# Tuning a minibinder against Immunity protein 26

A phenylalanine on a loop of Immunity protein 26 sat in the middle of this site, with tyrosines and charged side chains spread around it. The binder was a 75-residue, three-helix miniprotein.

Target sequence: MKHIRTGIYVGYKDKDYYLSNYGYIGDEKDRDKPDGFYICLDDKEEDCYEELSGTEYVYYSKPAKSNEIEYLYEINHYVICNGRKYKSFIDFPEKGEIWVYVVCYSLRNTVEFDSKYKVAREDRDGVFLAVPFDEVTLYETKTYYDKDKFINEDIREVLSEETYLIDEPWWLEESDNK

Starting binder: GSRDFLDALQEAMPEFQFFQRKHPGMDPADALEIFMKHFEKRQAASGGDPDDNAFFVREVRSLMQSYVRYLQERQ

Binder helix 1 ran across that phenylalanine, target F89, while helix 3 lay against target F92 and R121. Nothing was measured in a lab: every structure and outcome here was computed. Each round changed the best binder so far, called the parent, and was compared with it.

## Round 1: E11D

E11D left predicted affinity about the same. In helix 1, E11 had hydrogen-bonded to target N21 and formed a salt bridge with target R156. The shorter aspartate did neither and sat near the like-charged target E74, which suggests those bonds contributed little. The parent stayed.

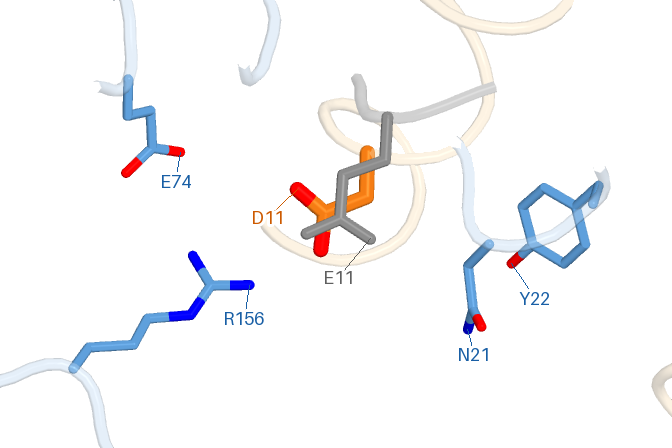
E11D near target N21, Y22, E74 and R156, with the old side chain gray, the new one orange and target residues blue. Here and below, any dashes link polar atoms that lie close in one sampled model; the discussion ignores those that don't recur across predictions.

## Round 2: S2G

With S2G, computed binding hardly moved. The serine at the start of helix 1 had rested against target D125, and glycine made no lasting contact. That small contact seemed dispensable, and the change was not kept.

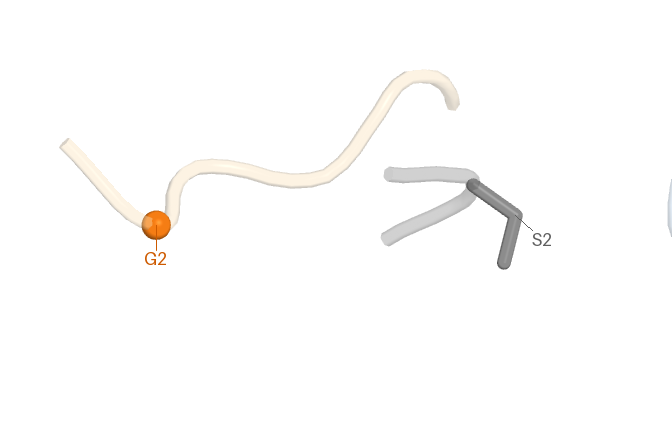
S2G, with the old binder laid onto the new pose and no target residue close enough to draw.

## Round 3: F18P + Y67Q

F18P + Y67Q was predicted to impair binding severely, and the variant could not be placed reliably on the target. In helix 1, F18 had packed against target Y18 and C40; in helix 3, Y67 had covered target I90 and F92. Proline disrupts helices and glutamine is a poor substitute for an aromatic face, so either could have been responsible.

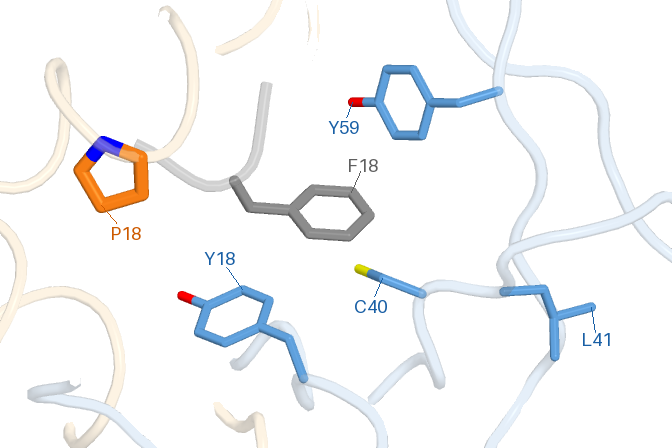
F18P near target Y18, C40, L41 and Y59, with the variant laid onto the earlier design's pose.

## Round 4: E15I + F56I

The pair E15I + F56I came out far behind in the prediction. At position 15 in helix 1, isoleucine still touched target Y18 and reached target Y24, but the backbone hydrogen bond to Y18 was gone. F56 in helix 3 had only grazed target Y22, and I56 lost even that. Binder L6 and D7 also let go of target K87, so helix 1 may have been seated differently.

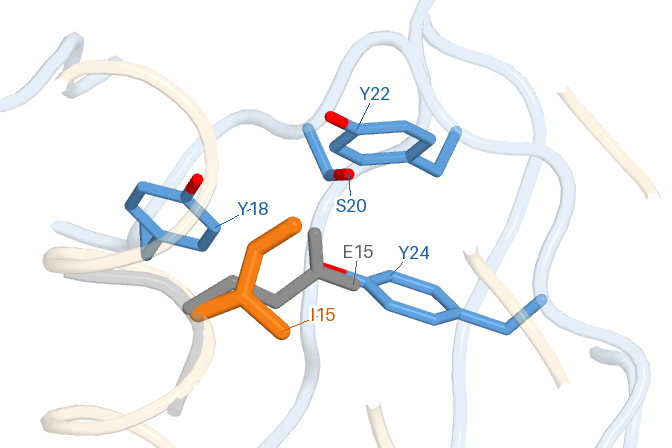
E15I beside target Y18, S20, Y22 and Y24.

## Round 5: H23P + A45R

Predicted affinity was much lower for H23P + A45R, with no dependable pose. H23, in the loop after helix 1, had lain against target Y57 and hydrogen-bonded to its backbone. A45 in helix 2 had made no regular contact. Proline cannot donate a hydrogen bond and restricts a loop, making it the likelier cause, though it was not tested alone.

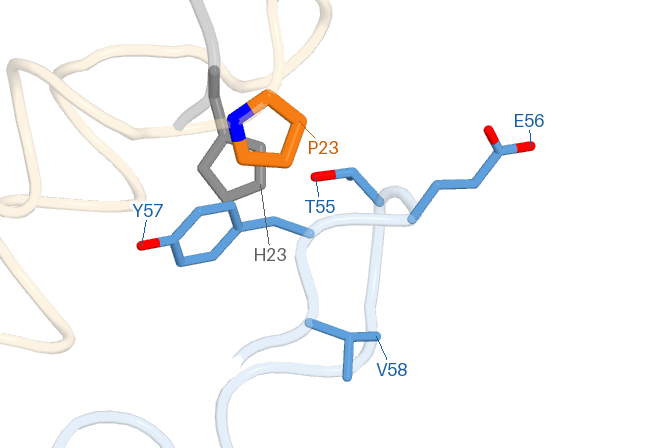
H23P beside target T55, E56, Y57 and V58.

## Round 6: F39Y + E59M

F39Y + E59M made no real difference in the prediction. Position 39 in helix 2 lost its packing against target Y22. In helix 3, methionine gave up the salt bridge from E59 to target R121, but also removed a negative charge near target D123. Those effects may have offset each other. The starting design remained the parent.

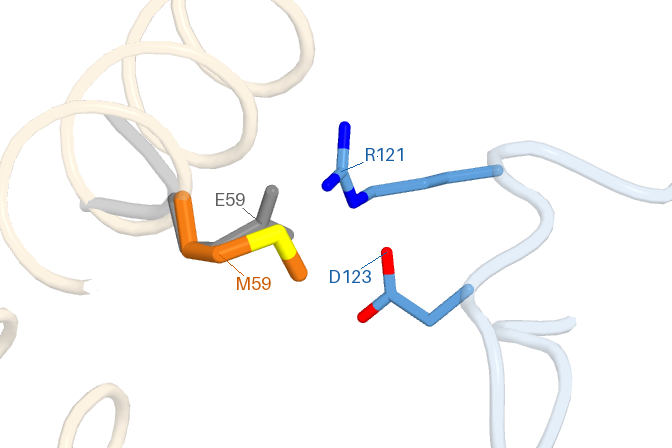
E59M near target R121 and D123.

## Round 7: R42L + Y67L

Computed binding went down with R42L + Y67L. Locally, both leucines looked reasonable: L42 in helix 2 kept target Y22 and added I25, while L67 kept target I90 and F92 and added W99. Helix 1 formed new hydrogen bonds but lost its L6 and D7 contacts with target K87. The contacts did not clearly explain the drop.

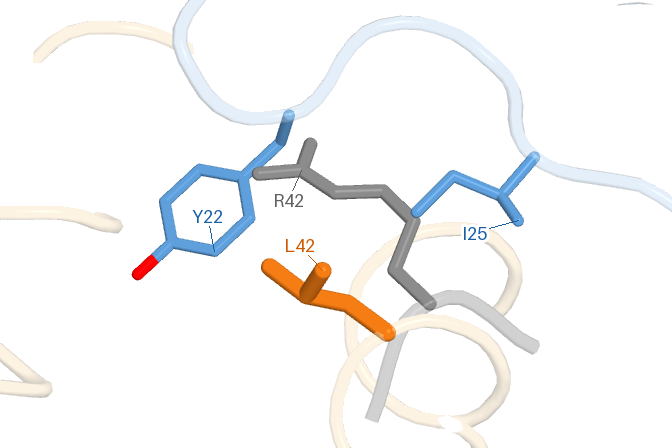
R42L near target Y22 and I25, with the old binder laid onto the new pose.

## Round 8: Y70D + E73W

Y70D + E73W was predicted to destabilize the complex. Late in helix 3, Y70 had nestled among target F92, K95, W99, K118 and A130 and hydrogen-bonded to target E97. Aspartate retained only F92 and W99, putting a charge against aromatic rings. In the following loop, W73 lost the glutamate's salt bridge to target K118 and backbone hydrogen bond to target K95. Both losses plausibly mattered.

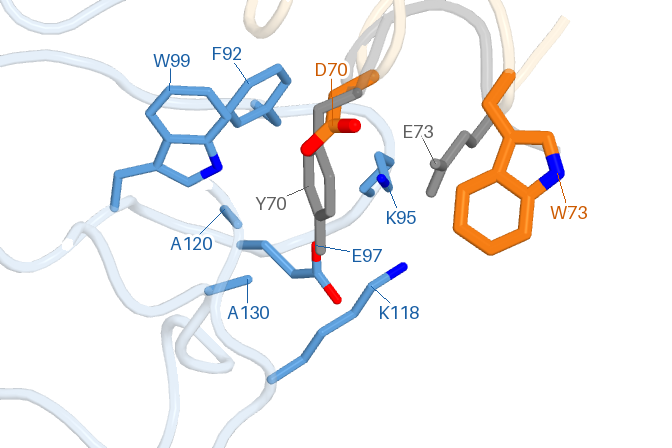
Y70D and E73W among target F92, K95, E97, W99 and K118.

## Round 9: M26A + S62V

M26A + S62V came out behind in the prediction. Alanine at loop position 26 still touched target Y57. In helix 3, valine lay against target R121 without the hydrogen bonds S62 had made to it. The whole pose shifted, and binder Q10, E11 and E15 lost polar contacts. Valine's missing hydroxyl may have contributed, but so may the shorter side chain at 26.

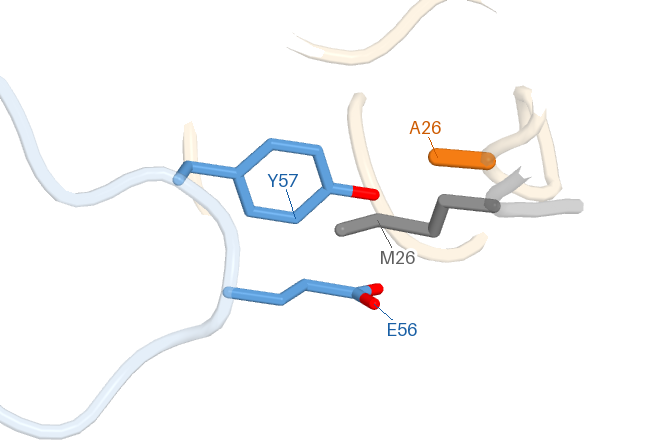
M26A beside target E56 and Y57.

## Round 10: H38W + F55W

For H38W + F55W, predicted affinity was essentially unchanged. In helix 2, W38 packed against target I25 and G26, whereas histidine had only brushed target Y24 and L52. In helix 3, W55 lost a faint contact with target R124. Extra bulk at these edges brought no net benefit and was not carried forward.

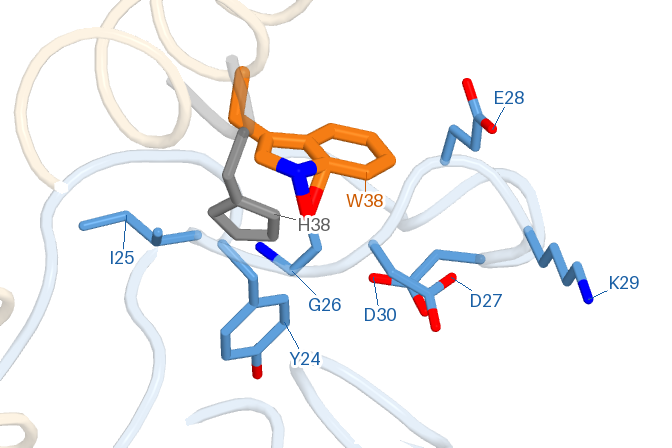
H38W along the target stretch from Y24 to D30, including I25 and G26.

## Round 11: F56L + S66G

F56L + S66G was predicted to impair binding. S66 in helix 3 had hydrogen-bonded to and packed against target R121; glycine did neither, and it also tends to loosen helices. L56 made no lasting target contact. As in round 4, replacing F56 coincided with binder L6 and D7 leaving target K87. F56 might support the binder's fold, but neither round isolated it.

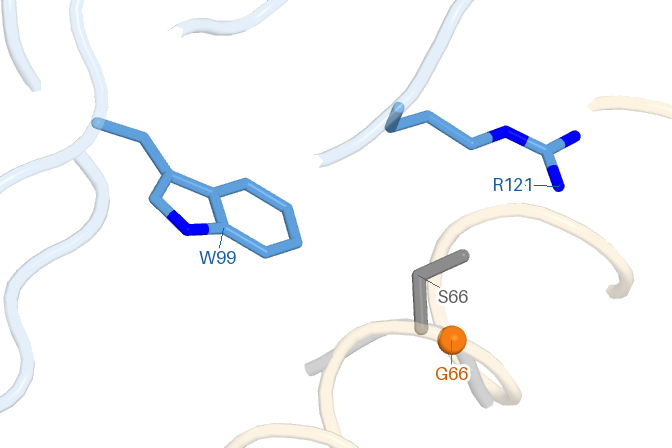
S66G near target W99 and R121.

## Round 12: P14A

With P14A, predicted affinity was higher. The proline in helix 1 had packed against target T6, G7 and Y18, which alanine only skimmed. The gain therefore probably came from the backbone, since alanine favors a helix and restores the amide hydrogen that proline lacks. This variant became the parent.

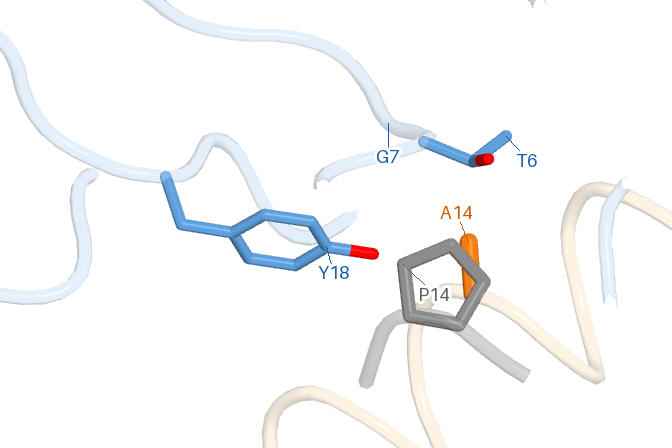
P14A facing target T6, G7 and Y18.

## Round 13: E11W

E11W finished level with the new parent in the prediction. In that parent, E11 made only light contact with target Y18 and R156. Tryptophan spread over target I8, N21, F37 and R156, and binder E15 gained contacts too. Together with round 1, this suggested a tolerant position. The glutamate stayed.

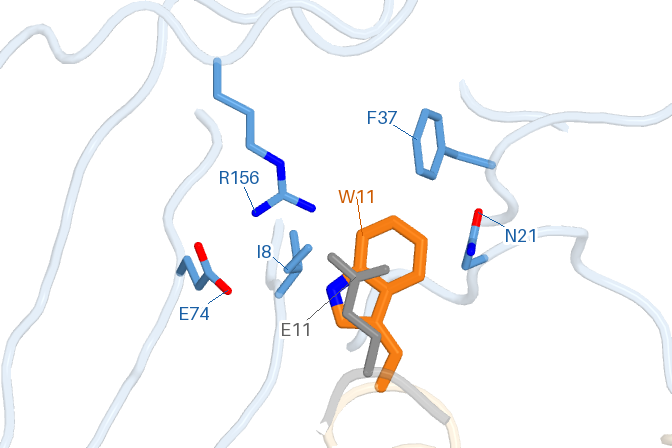
E11W among target I8, N21, F37, E74 and R156.

## Round 14: Q17I

Computed binding held steady with Q17I. The helix 1 glutamine had sat at the fringe of target F89, I90 and D91. Isoleucine packed against I90, while elsewhere binder R21 reached target H3 and binder F5 left target R124. The added hydrophobic contact gave no net gain, so it was not kept.

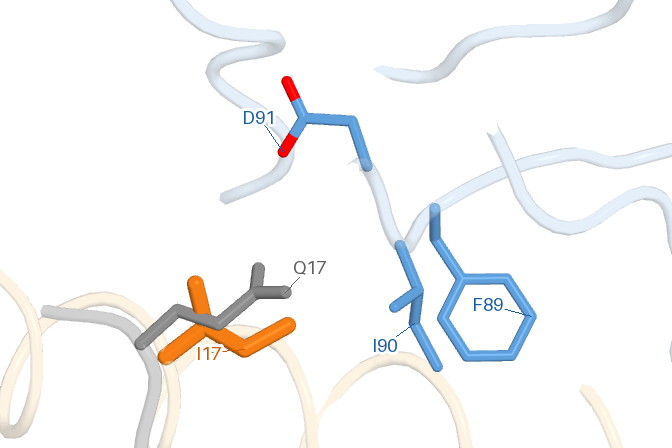
Q17I near target F89, I90 and D91.

## Round 15: I34F

I34F was predicted to neither help nor hurt. The helix 2 isoleucine had no consistent target contact, whereas phenylalanine reached target L52. Binder E11 and R42 also picked up hydrogen bonds, to target N21 and Y22 respectively. Why these additions brought no gain was unclear, and the parent was unchanged.

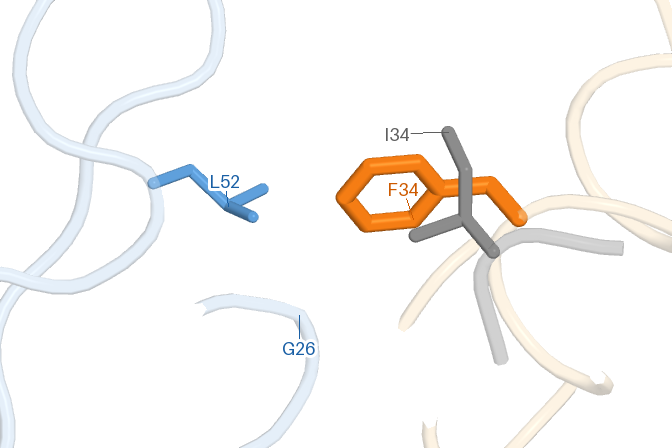
I34F near target G26 and L52.

## Round 16: Y67F

Y67F left the predicted stability of the complex about where it was. Phenylalanine covered target I90 and F92 just as tyrosine had, so the hydroxyl appeared unnecessary on this hydrophobic patch. The parent kept its tyrosine.

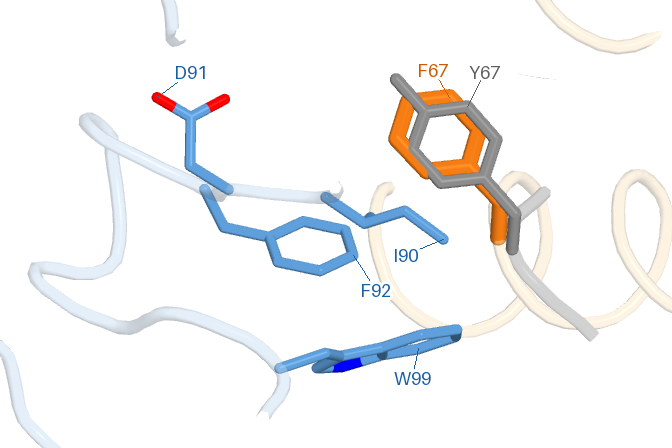
Y67F beside target I90, D91, F92 and W99.

## Round 17: F5R + Q17R

F5R + Q17R was predicted to improve binding. Both sat in helix 1. R5 kept the phenylalanine's packing against target R124, despite the like charge, and added salt bridges to target D123 and D125. R17 formed a salt bridge with target D91 and hydrogen-bonded to target H3. Helix 2 also gained contacts, while binder E59 lost its bridge to target R121. Charge complementarity was the likely reason, though neither arginine was tested alone. Both joined P14A in the parent.

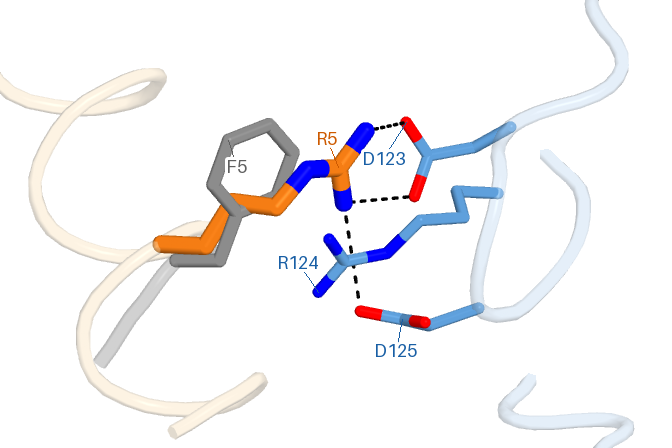
F5R beside target D123, R124 and D125.

## Round 18: K22E

Computed binding fell sharply with K22E. The lysine at the end of helix 1 had formed a salt bridge with target D42. Glutamate made no lasting contact, presumably repelled by that aspartate, and binder H38, F39 and R42 lost contacts with target G26 and Y22. The parent kept K22.

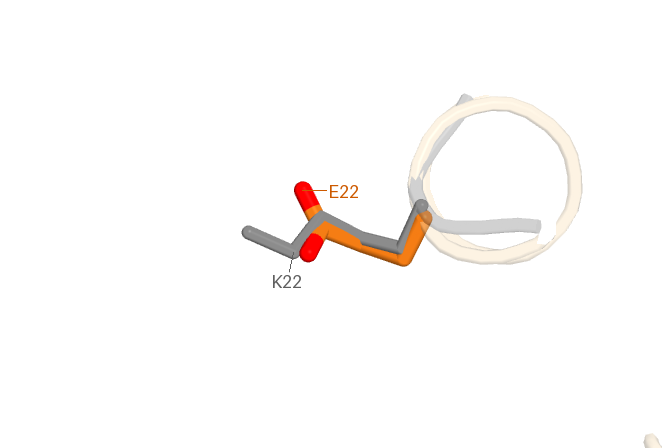
K22E, with the old binder laid onto the new pose and no target residue near enough to show.

## What this target wants from a binder

The best design carried F5R + P14A + Q17R. It came out far ahead of the start in the prediction, with a confidently modelled interface.

Final binder: GSRDRLDALQEAMAEFRFFQRKHPGMDPADALEIFMKHFEKRQAASGGDPDDNAFFVREVRSLMQSYVRYLQERQ

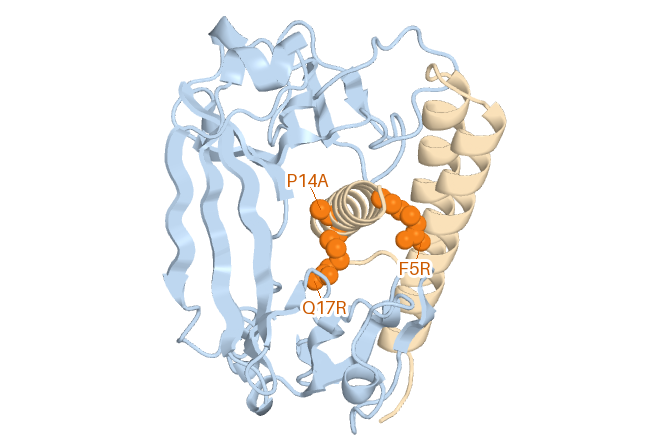
The final complex, with the target pale blue, the binder pale orange and the side chains that differ from the start as orange spheres.

The predictions favored positive charges on helix 1 facing the target's aspartates: binder K22 at D42, the best isolated evidence, plus R5 at D123 and D125 and R17 at D91. They also favored alanine over proline at binder position 14. Binder L6, Q10 and M13 covered target F89, but were never varied.

On helix 3, the predictions supported keeping aromatics at 67 and 70 around target F92, with tyrosine or phenylalanine serving at 67. They also supported serines at 62 and 66 for target R121, and glutamate at 73 for target K118. Binder F18 and H23 looked worth keeping against target Y18 and Y57. Apart from Y67F, this evidence came from paired changes.

The clearest thing to avoid was a negative charge at binder position 22. Pairs that introduced proline at 18 or 23, or replaced F56, also fared poorly in the prediction. Larger or more hydrophobic side chains at 11, 17, 34 and 38 added contacts without raising predicted affinity.